Biochemist: What is the starting design, and how does it sit? These are the sequences.

Target, a carrier domain-containing protein from Burkholderiales: MTTVHTQGIEQLRHWLESRNKEGVEITDDLDLIEARLVDSLSFVEFIYIISEASGQEVDPENLDLEKLKTLRAIAQTYF

Starting nanobody: QVKLEESGGGLVQAGGSLRLSCAASGSIKGVVIMGWFRQAPGKEREFVADIILAFGLPYYADSVKGRFTIYRDNYKNTVYLQMNSLKPEDTAVYYCNARGLFGPGGYWGQGTQVTVSS

Predicted complex (target, then binder):
Amino acid sequence: MTTVHTQGIEQLRHWLESRNKEGVEITDDLDLIEARLVDSLSFVEFIYIISEASGQEVDPENLDLEKLKTLRAIAQTYF
Amino acid sequence: QVKLEESGGGLVQAGGSLRLSCAASGSIKGVVIMGWFRQAPGKEREFVADIILAFGLPYYADSVKGRFTIYRDNYKNTVYLQMNSLKPEDTAVYYCNARGLFGPGGYWGQGTQVTVSS
Repeated sequence: MTTVHTQGIEQLRHWLESRNKEGVEITDDLDLIEARLVDSLSFVEFIYIISEASGQEVDPENLDLEKLKTLRAIAQTYF
Repeated sequence: QVKLEESGGGLVQAGGSLRLSCAASGSIKGVVIMGWFRQAPGKEREFVADIILAFGLPYYADSVKGRFTIYRDNYKNTVYLQMNSLKPEDTAVYYCNARGLFGPGGYWGQGTQVTVSS
């Protein structure tokens, strides 16, 4: 079980790296939206990846920007 | 199923303003983003603006930044597009679009005509 969650967040990192045209360092505290790794055109895919990788249902009515801006916050909220 | 009902289109002189509305109904729990695309005759449909409903976080095409403002109502099922300083180049059918956790493609309205005369 612990291994599944660790592998799950690496799925999100991989997806973020696939979008990392400018080669910025993706630290746990990087603001993914300000860095343009996530925008409105990719946002639905982003929350879908989080849901699949974490096994948690992401509730569209209760999204919180501060919990989705960084890998640290995402891990703490969903993993 | 999500139904999108657009209103507010019409004919306006260049420099004028219009406000478009799009109300979502039905199974709206899965909706994450609502916004607008437009299509002029003989051209491909292009992105105009959208908003992430939960955050009120807007995004704009470069061609409309500073002139158009997208915002949502308090119930997050209706979005508005305030269009100021309109140009003849803004003439198009404007389509409301809703995207979310219900599969690829999303939902589209039937469109509302905006015509800007010089």

Structural biologist: All structures and binding outcomes here are computed predictions, with nothing measured experimentally. Numbering runs sequentially along each chain, without an antibody scheme.

The binder's Val32, Ile33, Ile52 and Phe55 gather around target Phe43, and Phe55 also reaches target Leu63, Asp64 and Leu65. Binder Asp50 hydrogen-bonds to target Ser40, with binder Tyr59 alongside. From CDR3, Leu101 rests on target Ile47 and Pro60.

Biochemist: What does binder Gly100 to Ile do in CDR3?

Structural biologist: Predicted affinity is essentially unchanged, so the replacement is not kept. Like glycine, isoleucine only grazes target Val44. Neighboring contacts shift, and binder Arg99 gains a hydrogen bond to the backbone of target Ser40, without net benefit.

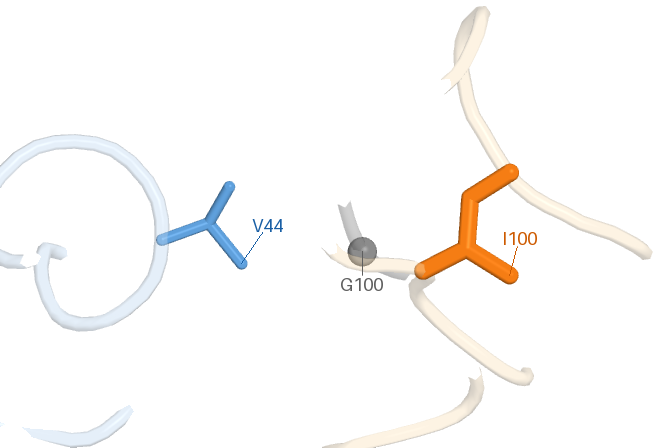
Binder Gly100 to Ile beside target Val44, with the old residue gray, the new one orange and the target blue. Throughout, dashed lines are the polar contacts of just the one model drawn; only those that persist from model to model count as bonds in the text.

Biochemist: What about Asp50 to Pro with Tyr59 to His, both in CDR2?

Structural biologist: The predicted effect is strongly negative. No reliable binding arrangement emerges. Proline cannot reproduce aspartate's hydrogen bond to target Ser40, and histidine replaces the ring lying against target Asp39 and Ser40. Either could be responsible.

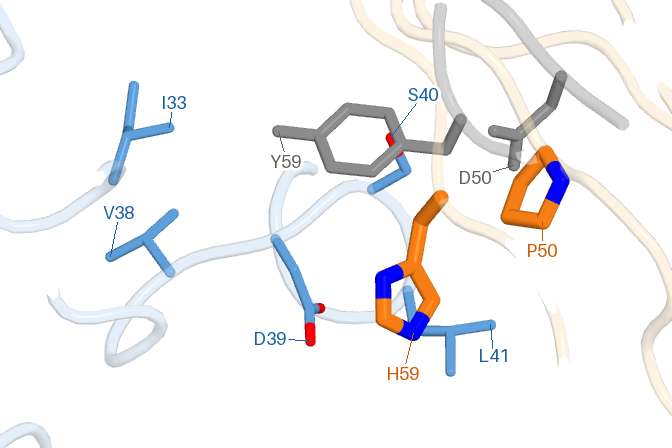
Binder Asp50 to Pro and Tyr59 to His, near target Asp39, Ser40 and Leu41.

Biochemist: And Lys29 to Asn, in CDR1?

Structural biologist: Predicted affinity decreases. Both side chains touch target Glu61, but lysine's positive charge may suit that acidic neighbor better. Binder Val32 also loses contact with target Val44.

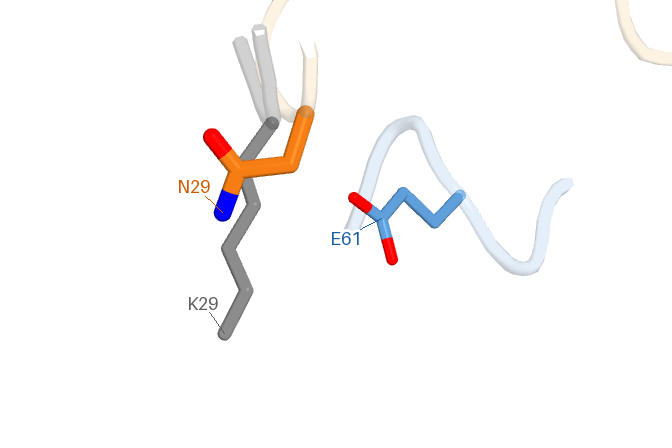
Binder Lys29 to Asn beside target Glu61.

Biochemist: How does Phe55 to Ser fare in CDR2?

Structural biologist: It is predicted to destabilize the complex severely. The phenyl ring spans target Phe43, Leu63, Asp64 and Leu65. Small, polar serine presumably cannot cover this largely hydrophobic patch, and the binder's placement becomes uncertain.

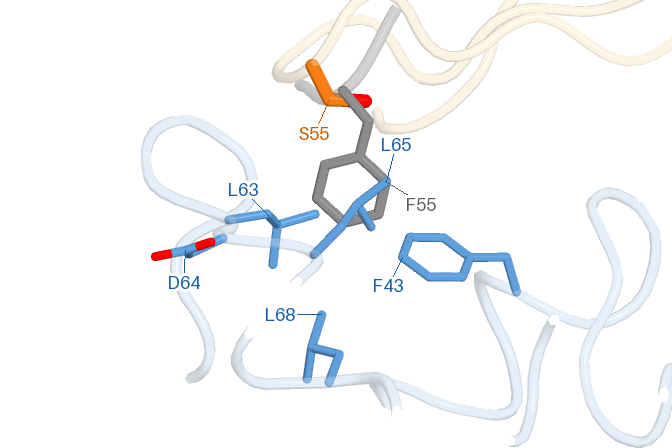
Binder Phe55 to Ser, with target Phe43, Leu63, Asp64, Leu65 and Leu68.

Biochemist: Suppose CDR2 takes Ile52 to Gly and Tyr59 to Leu.

Structural biologist: Predicted affinity decreases sharply, and no dependable complex is modelled. Glycine removes the side chain resting on target Phe43, while leucine removes the aromatic ring beside target Asp39 and Ser40. This candidate cannot separate the two effects.

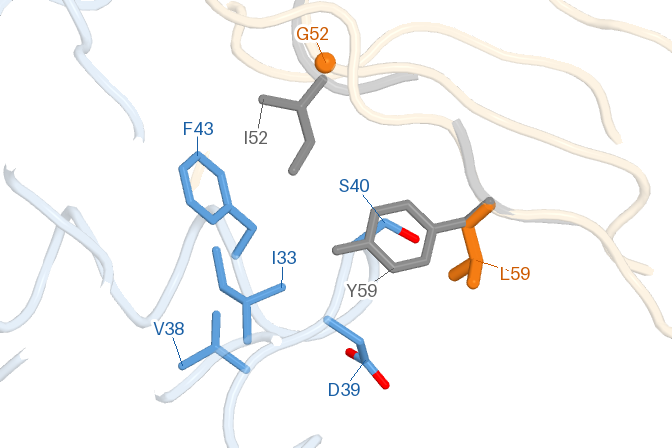
Binder Ile52 to Gly and Tyr59 to Leu, overlaid on the earlier design's pose near target Asp39, Ser40 and Phe43.

Biochemist: What happens with Asp50 to Tyr plus Leu101 to Val?

Structural biologist: The pair is predicted to destabilize the complex greatly, leaving its geometry unresolved. Tyrosine puts a bulky ring where aspartate bonds to target Ser40, and valine may be too short to reach target Ile47 and Pro60 as leucine does.

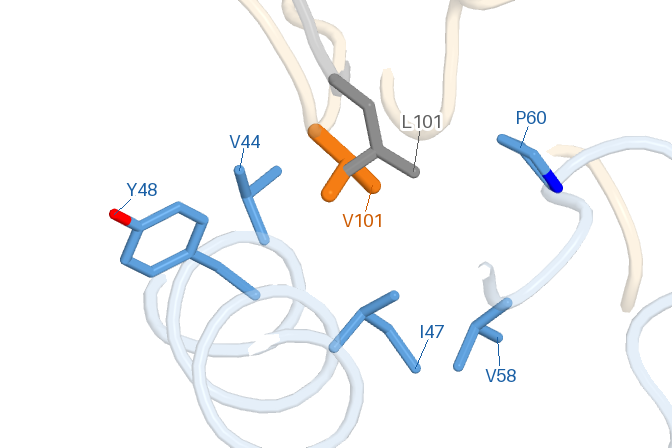
Binder Leu101 to Val, near target Val44, Ile47 and Pro60.

Biochemist: And Asp50 to His on its own?

Structural biologist: The predicted effect is strongly negative, with no convincing placement of the binder. Histidine can form hydrogen bonds, but its larger, mostly neutral ring is probably a poor substitute for a compact carboxylate at target Ser40. The starting design remains the best design so far.

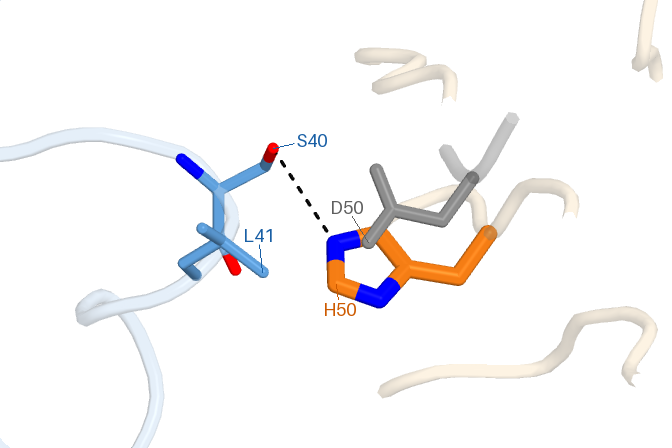
Binder Asp50 to His beside target Ser40 and Leu41.

Biochemist: What of Gly30 to Arg in CDR1 with Leu57 to Ile in CDR2?

Structural biologist: Predicted affinity increases, and both replacements are carried forward. Arginine, like glycine, only skims target Pro60. Binder Leu57 brushes the target's Ile33, whereas the new isoleucine settles against target Leu65. That hydrophobic contact may help, although neither replacement is assessed alone.

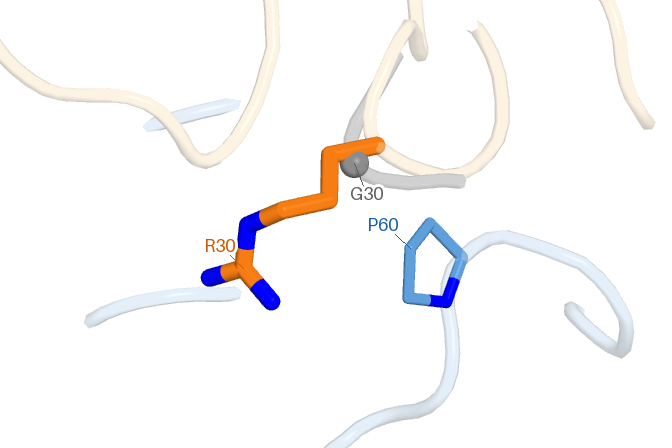
Binder Gly30 to Arg beside target Pro60.

Biochemist: How does Tyr59 to Glu compare with that design?

Structural biologist: It is predicted to destabilize the complex. Glutamate forms a salt bridge with target Arg36 and still touches target Ser40, but gives up tyrosine's contact with target Asp39. An exposed ion pair may not repay the lost ring, particularly with that acidic residue nearby. Tyr59 stays.

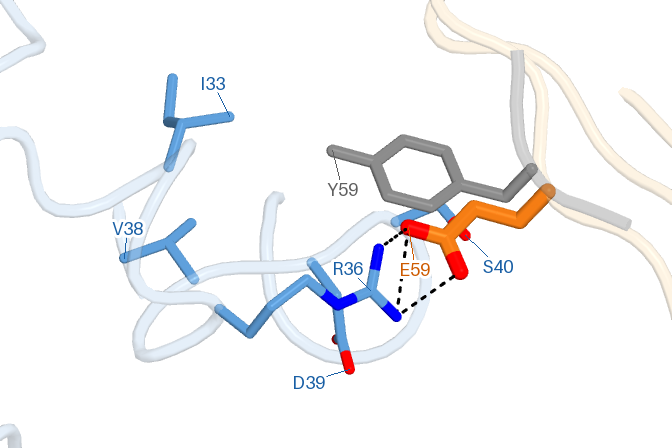
Binder Tyr59 to Glu, near target Arg36, Asp39 and Ser40.

Biochemist: What about the binder's Ile33 to Val, in CDR1?

Structural biologist: The predicted effect is positive, making this the best design so far. Isoleucine presses against target Ser40 and Phe43, while valine, one carbon smaller, touches them only lightly. The contacts do not explain the gain, though relief of crowding is possible.

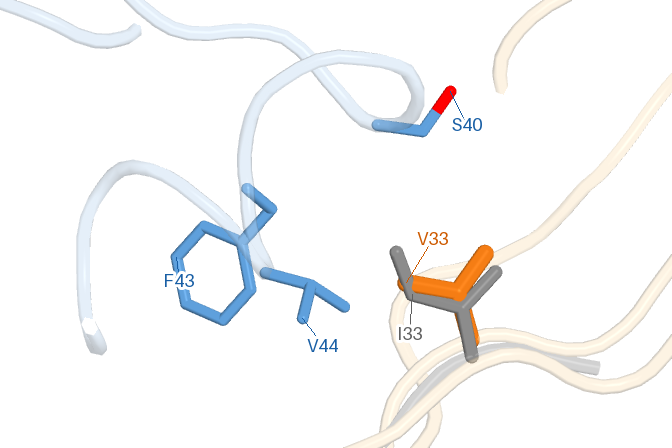
Binder Ile33 to Val, near target Ser40, Phe43 and Val44.

Biochemist: And Val32 to Leu in CDR1 together with Gly100 to Ala?

Structural biologist: This candidate is predicted to stabilize the complex, and both replacements stay. In the preceding design, Val32 contacts target Phe43 and Ile47. Leucine adds target Val44 and Pro60, plausibly filling this hydrophobic surface better. Ala100 only grazes target Val44.

Elsewhere, binder Phe55 reaches target Leu68, and Arg99 bonds to the backbone of target Ser40. At target Tyr48, binder Phe102 gains a contact while Gly103 loses a backbone hydrogen bond. The credit belongs to the pair.

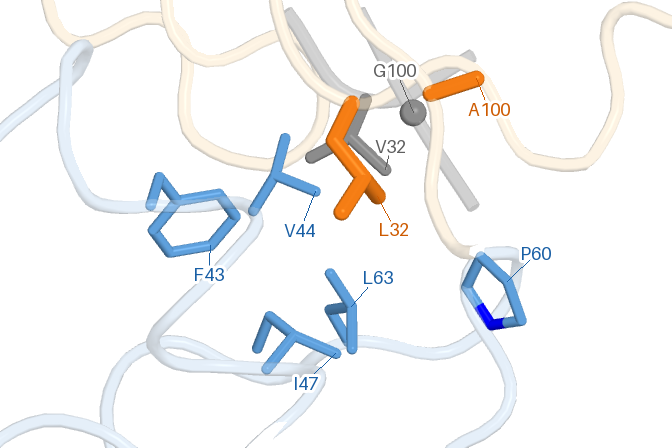
Binder Val32 to Leu and Gly100 to Ala, near target Phe43, Val44, Ile47 and Pro60.

Biochemist: What does Tyr59 to Leu do by itself here?

Structural biologist: Predicted affinity decreases against the best design so far. Tyrosine now covers target Arg36, Asp39 and Ser40, whereas leucine touches target Asp39 and Leu41. Binder Arg99 also loses its hydrogen bond. Taken with the glutamate result, this suggests that tyrosine's broad ring suits this polar edge better than charge or aliphatic bulk.

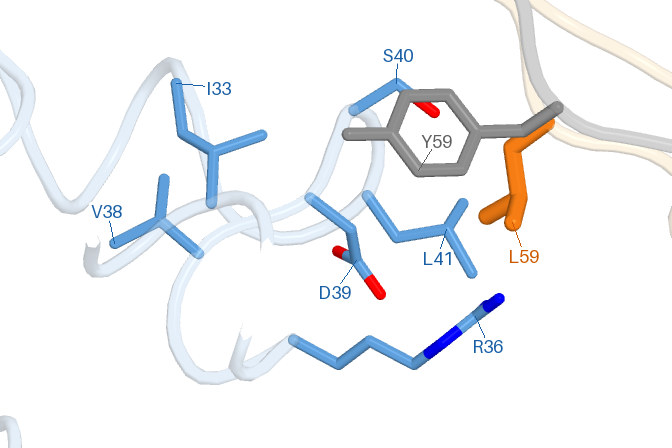
Binder Tyr59 to Leu, near target Arg36, Asp39, Ser40 and Leu41.

Biochemist: How about Phe55 to Val?

Structural biologist: The predicted effect is negative. Phenylalanine reaches target Phe43, Leu63, Asp64, Leu65 and Leu68, but valine retains only Leu65. Hydrophobic character alone seems insufficient, and the patch probably needs a large side chain too.

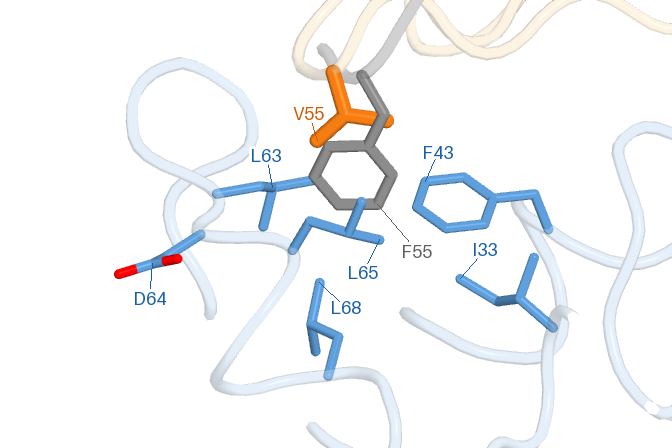
Binder Phe55 to Val, with target Phe43, Leu63, Asp64, Leu65 and Leu68.

Biochemist: And Phe102 to Ser, in CDR3?

Structural biologist: Predicted affinity holds about level. Phenylalanine lies against target Tyr48, and serine makes no consistent target contact, so that aromatic pairing apparently contributes little. The best design so far keeps Phe102.

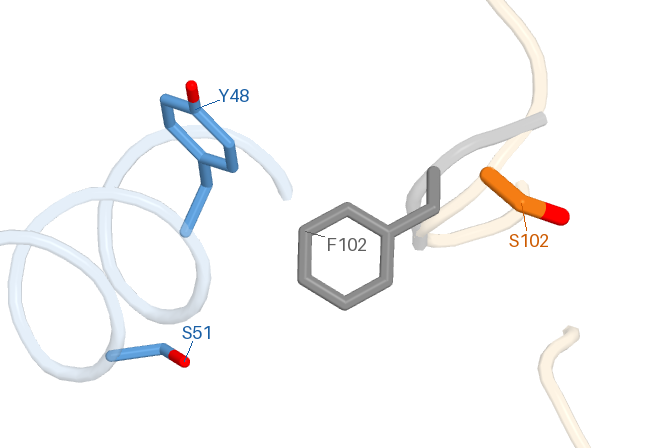
Binder Phe102 to Ser, near target Tyr48 and Ser51.

Biochemist: What comes of Leu32 to Trp with Arg99 to Glu in CDR3?

Structural biologist: Together they are predicted to destabilize the complex severely, and no trustworthy arrangement remains. Tryptophan may overfill leucine's place among target Phe43, Val44, Ile47 and Pro60. Glutamate reverses arginine's charge and cannot donate its hydrogen bond to the backbone of target Ser40. Their separate costs are unknown.

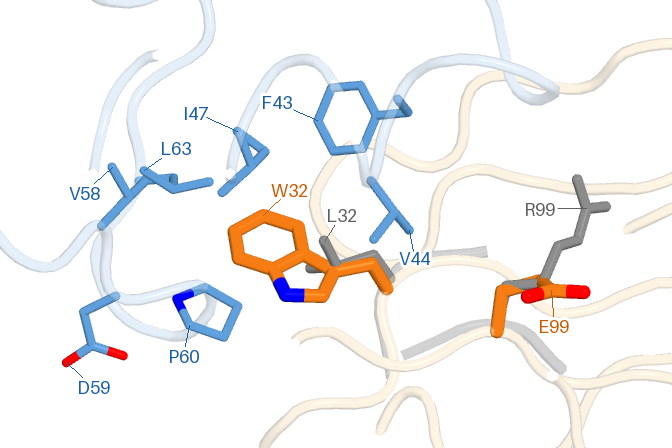
Binder Leu32 to Trp and Arg99 to Glu, near target Phe43, Val44, Ile47 and Pro60.

Biochemist: What about Asp50 to Asn?

Structural biologist: Predicted affinity decreases steeply. Asparagine still touches target Ser40 but loses the hydrogen bond, and binder Arg99 loses its bond to that residue's backbone too. Since the amide is nearly aspartate's size, the charged carboxylate itself probably matters.

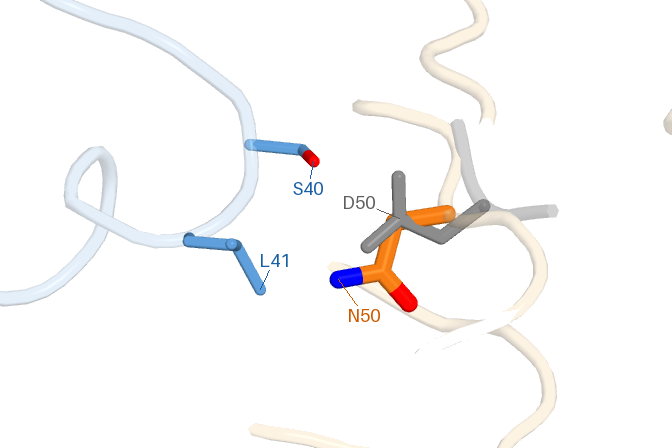
Binder Asp50 to Asn beside target Ser40 and Leu41.

Biochemist: Which design comes out best overall?

Structural biologist: The one carrying Gly30 to Arg, Val32 to Leu, Ile33 to Val, Leu57 to Ile and Gly100 to Ala. Its interface is confidently modelled, and its predicted affinity is far above that of the start.

Final nanobody: QVKLEESGGGLVQAGGSLRLSCAASGSIKRVLVMGWFRQAPGKEREFVADIILAFGIPYYADSVKGRFTIYRDNYKNTVYLQMNSLKPEDTAVYYCNARALFGPGGYWGQGTQVTVSS

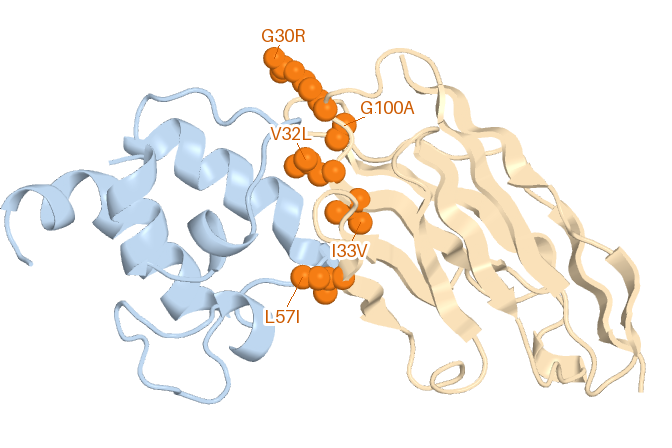
The whole final complex, with the target pale blue, the binder pale orange and side chains differing from the start as orange spheres.

Biochemist: So what does this target want from a binder?

Structural biologist: The predictions favor hydrogen bonds at target Ser40 beside well-fitted hydrophobic packing around target Phe43. On the binder, that means aspartate at 50, tyrosine at 59 and a large hydrophobic ring at 55. Valine is preferred to isoleucine at 33, and lysine to asparagine at 29. Leu32 and Ile57 extend the packing, though each arrives with another replacement. Ile52, Arg99 and Leu101 also line the interface, but are only changed in pairs.

The predictions argue against replacing Asp50, even with asparagine, shrinking Phe55, or trading Tyr59 for glutamate or leucine. Positions 100 and 102 appear more tolerant.